# Shaping a minibinder against a BFN domain-containing protein

The target was a BFN domain-containing protein, possibly a single domain of it.

Target sequence: MPEKGIIAVRVHGVTADPTTNQFLMLLIDDVGRRLLPIVIGQWEAQSIAWNMQGVEMQRPLTHDLFKAILNSADMQVSRILINDLKENTFYAKIALKDNGGTINIDSRPSDAVAIALRMKAPIFVSEEVIDKASVKIDDDSQFQMSEISLLNEQMEKAIENEDYENAAILRDRINELREKEGKNQKSNKESN

Starting binder: MNIEFVFPSEEDARRFLRYAPQAIRELRRRGGEDSSDERRQRRSAARILERFYYRYLEYLRRRQ

Structure prediction before any mutation:
């Protein structure tokens, strides 16, 4: 039963920009169609990515060691909660449960998620954090027409900034989407 | 260096491609009640997401 004021999320992806050494964890609320992007560290990003890919390491890494320690102590992770954003920093709580009760451990969201994936614990975000830092995503079928319009805007900005390589990438994407739209329209007419 | 894009499924990657332009625009849009910390977080996320989007499109193009 979901607690009032929190939203269930899942890891939608981890992306990296090696040119700037910046890493982004993407959390998604499928029901509310909201994306929460959180900037995280390189090692936490790698830890999350390896778990998602099913990579088995020869030796346990840090988050694998935490799992082993918790299991050895007969403790469970009942949930994690990303509960605050203060001074440009996201905060999380890891809820640990044993025979004697529940305790909450302060954590970075990246570490909490890495542990939750290994312990198969649910991931939540407070409504306050979602309201402050998430963006609504529009990913239904109508979105492709809106996508072409937004891509044209981005291409124009890239040209204004003399970023012709990215402008060409955007042009190719627009052409691809227009080609798909033409095929869909032709297919619909033939079905009738 | 090996981690540029990790999605749990091909469907997640396709969703990313569909929503990323709109999400980048919305993250950059100024909210009337946003604090300076909220605006900074949103702008940083938008910049990073946009760089990933371009790199992902480039990655797909090179595989053709």

All structures and changes in binding described here were computed, and none was confirmed by measurement.

## The binder's strand and helices

The first variant introduced F5V and P21Q into the starting binder, the initial template. F5, on the strand, grazed target V14 and T15, while P21, in helix 1, rested against target L150 and L151. Predicted binding was essentially unchanged, so the template stayed. The binder shifted, placing Q21 against target K157 and breaking the salt bridge from binder R25 to target E153. New packing by binder A23 and I48 may have compensated.

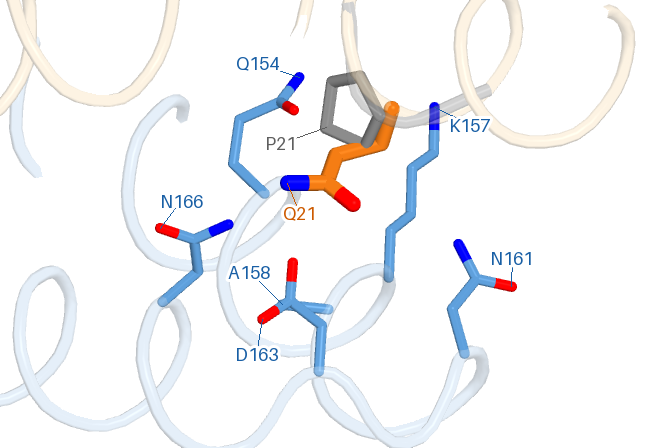
P21Q near target Q154 and K157, with the old binder overlaid on the new pose (old side chain gray, new orange, target residues blue). Only one of the repeated predictions is pictured each time, with dashes for its possible hydrogen bonds; the discussion ignores those that don't recur across predictions.

Next came D12Q and A45W. Binder D12 formed a salt bridge with target R10 and hydrogen-bonded to target H12; binder A45, in helix 2, lay against target P37. The result was a large predicted loss. The variant could not be placed reliably on the target. Tryptophan may have been too bulky beside P37, although its effect was not isolated.

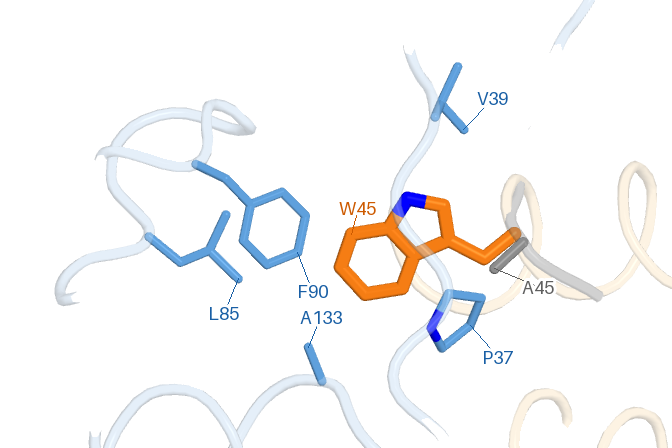
A45W overlaid on the template's pose, near target P37, V39 and F90.

D12Q was then paired with V6F. V6 made a backbone hydrogen bond with target V14 and nestled against target A49, M52 and Q53. The pair was predicted to diminish binding. F6 kept those contacts, and Q12 hydrogen-bonded to target R10 and H12, but a neutral amide cannot form a salt bridge. The missing charge was a plausible cause, though the larger ring may have contributed.

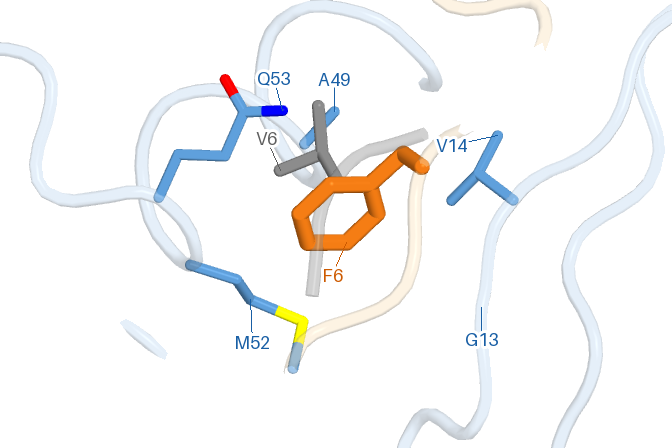
V6F beside target V14, A49, M52 and Q53.

R15Q and Q22E both altered helix 1. Binder R15 formed salt bridges with target D30 and D139, while binder Q22 touched target L150 and bonded to the backbone of target K136. The modelled interaction got weaker. Q15 only brushed target H12 and I28, and E22 turned to target F143 and S146. Both mutations made the helix more negative, which may have suited this acidic neighborhood poorly.

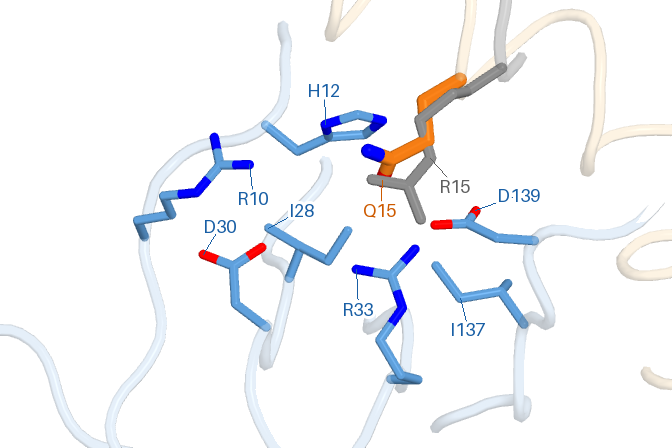
R15Q among target R10, D30 and D139.

## The helices facing target H12 to P18

Another variant combined E26W and R51L. E26 leaned on target V135, and R51, in helix 2, formed a salt bridge with target D17. Predicted binding was sharply reduced. W26 still met V135, but L51 hardly reached D17. Replacing the aspartate's charged partner with a hydrocarbon may have been costly, although tryptophan could have shared the blame.

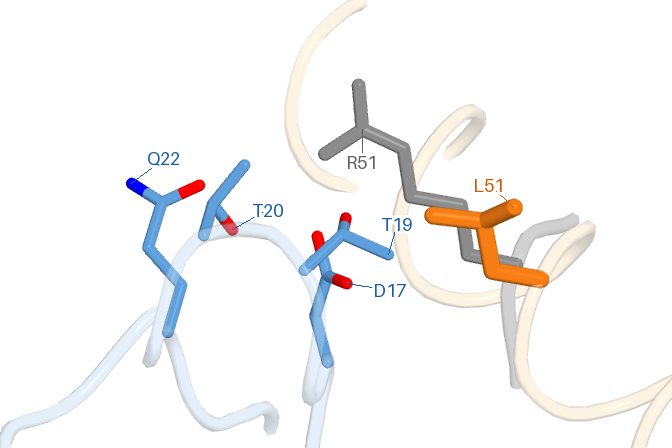
R51L near target D17, T19 and T20.

I24V and F52M followed. I24 skimmed target Q154, whereas F52 covered target T15, A16, D17 and L24. Together they were predicted to be neutral. V24 had no lasting contact, and M52 kept all of phenylalanine's partners except L24, suggesting that the aromatic ring was dispensable.

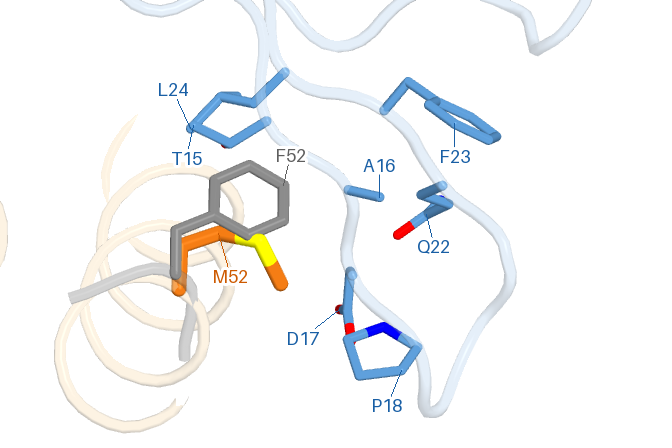
F52M beside target T15, A16, D17 and L24.

D12K and Y19Q changed two hydrogen-bond partners of target H12. D12 also paired with target R10, and Y19 lay against target L35 and I137. The combination was predicted to be strongly deleterious. K12 scarcely touched H12, while Q19 contacted target I137 and F143. Likely causes were the lost bonds to H12, the lost ring packing and the charge reversal near R10.

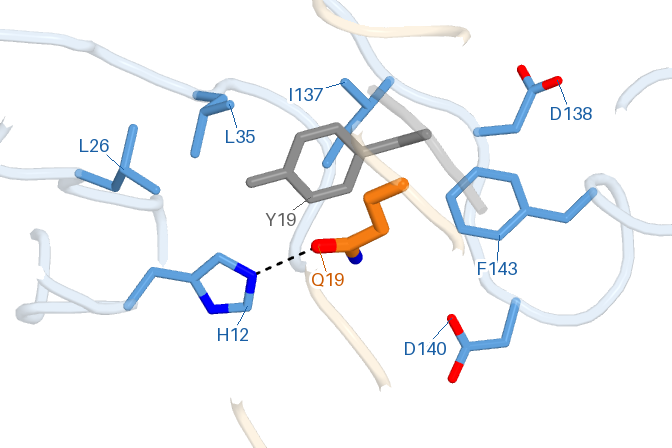
Y19Q among target H12, L35, I137 and F143.

F52S and R55K both lay in helix 2, where F52 spanned target T15 to D17 and L24, and R55 rested on target P18. This pair was predicted to boost binding and became the template. S52 hydrogen-bonded to T15, K55 kept the P18 contact, and binder F7 and F16 also reached T15. A small hydroxyl side chain may have suited the threonine and let its neighbors approach, but the mutations were not tested separately.

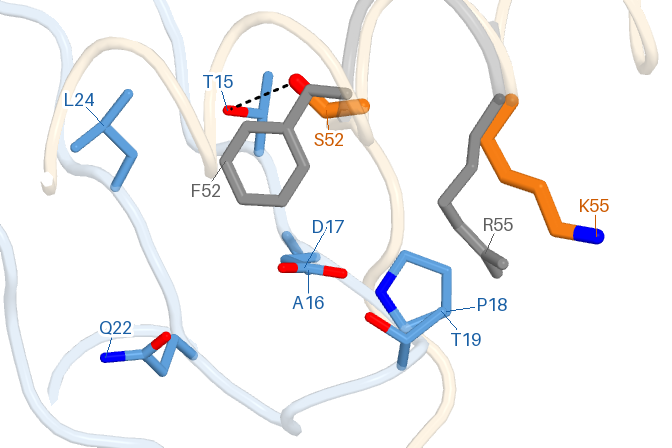
F52S and R55K beside target T15, D17 and P18.

## The N-terminal segment and helix contacts

The next mutations were P8A and R42Y. P8, just after the strand, sat against target H12 and M52; R42, in helix 2, bonded to the backbone of target K132 and S134. Predicted binding was improved, and both joined F52S and R55K in the template. A8 made a backbone hydrogen bond with H12, plausibly because alanine has the amide hydrogen that proline lacks. Y42 kept the K132 bond, and binder R47 gained a salt bridge to target D17, so the credit could not be assigned to A8 alone.

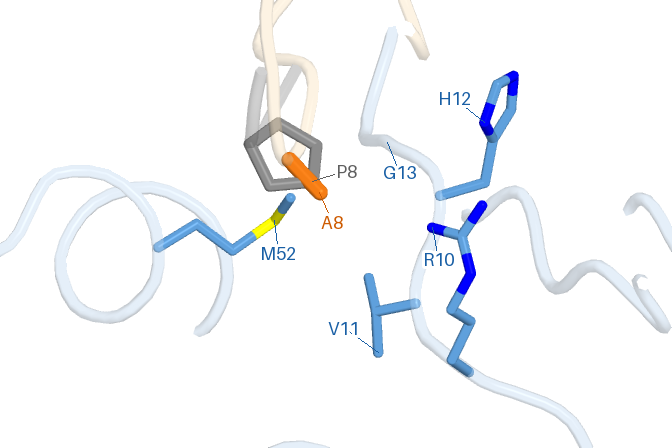
P8A near target H12, G13 and M52.

M1Q was tried with F5L. M1 lay against target F23, Q42, W43 and Q46, while F5 only grazed target V14 and T15. The modelled interaction held steady, and the template was kept. Q1 had no stable contact, and L5 settled against T15. Either the terminal methionine contributed little or leucine offset its loss.

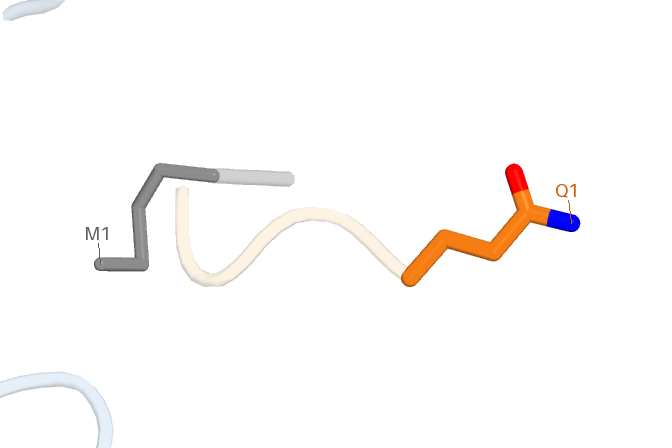
M1Q, with the old binder overlaid on the new pose and no target residue close enough to draw.

I3F and Q22G came next. I3 contacted target F23, A45, Q46 and A49, while binder Q22 now only brushed target K136, D138 and L150. There was no clear predicted gain or loss. F3 additionally reached target V14, T15 and A16, and G22 skimmed L150. Glycine's poor helix propensity might have cancelled a benefit from the ring.

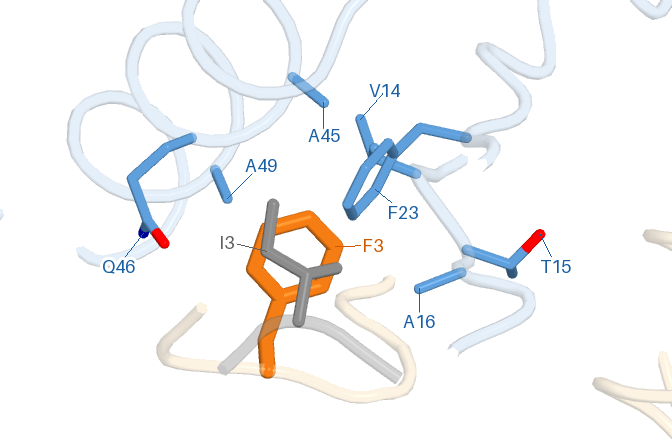
I3F among target V14, F23, Q46 and A49.

I3F was also combined with M1Q, replacing two residues that both touched target F23 and Q46. Predicted binding was about the same. F3 added target V14 and T15 to its contacts, while Q1 only grazed Q46. The broader packing therefore brought no net benefit even without the glycine.

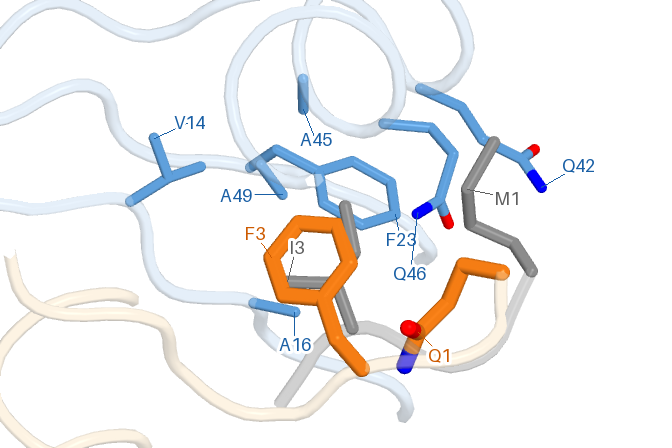
I3F and M1Q near target F23, Q42 and Q46.

## The helices and their adjoining loops

Q41M and E50F altered helix 2. Q41 contacted target N88 and F90, whereas E50 had no regular partner. The variant was predicted to be neutral. M41 kept its contacts and added target L85, and F50 found target Q154. Losses elsewhere, including the salt bridge from binder R15 to target D30, may have balanced these additions.

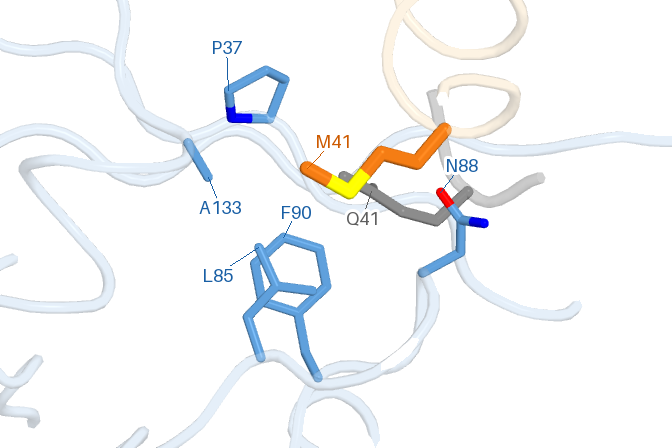
Q41M beside target L85, N88 and F90.

Another variant joined I3F to R15Y. I3 occupied the patch around target F23; R15 paired with target D30 and D139 but sat near the like charge of target R10. The modelled interaction got neither stronger nor weaker. F3 again reached target V14 to A16, while Y15 lay against target I28 and I137 and bonded to the latter's backbone. Packing and relief of repulsion may have replaced the salt bridges.

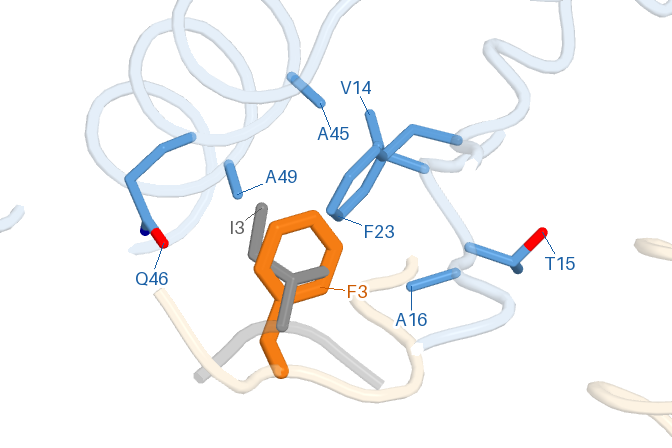
I3F beside target T15, A16, F23 and A45.

R15Y was also paired with E4D. E4 made a backbone hydrogen bond with target A16, and R15 bridged target D30 and D139. Predicted binding was effectively unchanged. D4 preserved the backbone bond, which does not involve the side chain, and Y15 contacted target H12, I28, I137 and D139. Tyrosine apparently filled this site better than glutamine had, though the backgrounds differed.

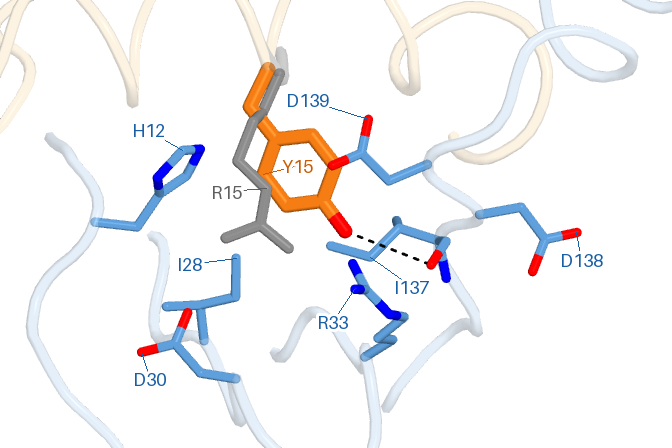
R15Y among target H12, I28, I137 and D139.

R39A and A45N changed a loop residue that brushed target N88 and a helix residue that rested on target P37. They were predicted to be neutral, leaving the template in place. A39 made no lasting contact, and N45 stayed against P37. Binder position 45 thus seemed to accept a modest increase in size.

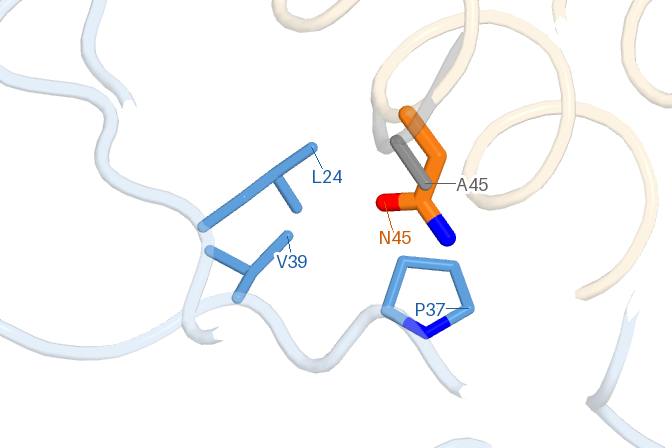
A45N near target L24, P37 and V39.

## The whole interface

The best design carried P8A, R42Y, F52S and R55K, with a large predicted gain in binding over the start.

Final binder: MNIEFVFASEEDARRFLRYAPQAIRELRRRGGEDSSDERRQYRSAARILERSYYKYLEYLRRRQ

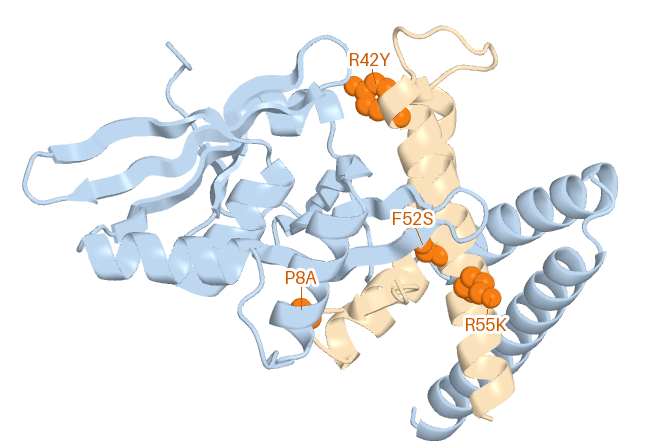
The final complex, with the target pale blue, the binder pale orange and side chains that differ from the start as orange spheres.

The predictions favored backbone pairing of binder positions 4, 6 and 8 with target A16, V14 and H12, with alanine rather than proline at 8. They also favored serine at binder position 52 against target T15. These mutations arrived with R42Y and R55K respectively, so the evidence supported them as pairs. Binder I48 and L49, never mutated, supplied hydrophobic packing around target L24.

Around target R10 and H12, the models preferred an acidic residue at binder position 12 and tyrosine at 19, and accepted arginine or tyrosine at 15. Arginine at binder position 51, facing target D17, and a small residue at 45, facing target P37, appeared worth keeping.

The predictions disfavored variants that neutralized or reversed binder D12, including the one with tryptophan at 45, as well as R15Q with Q22E and E26W with R51L. Extra hydrophobic contact at binder positions 3, 41 and 50 brought no predicted gain in the combinations tried.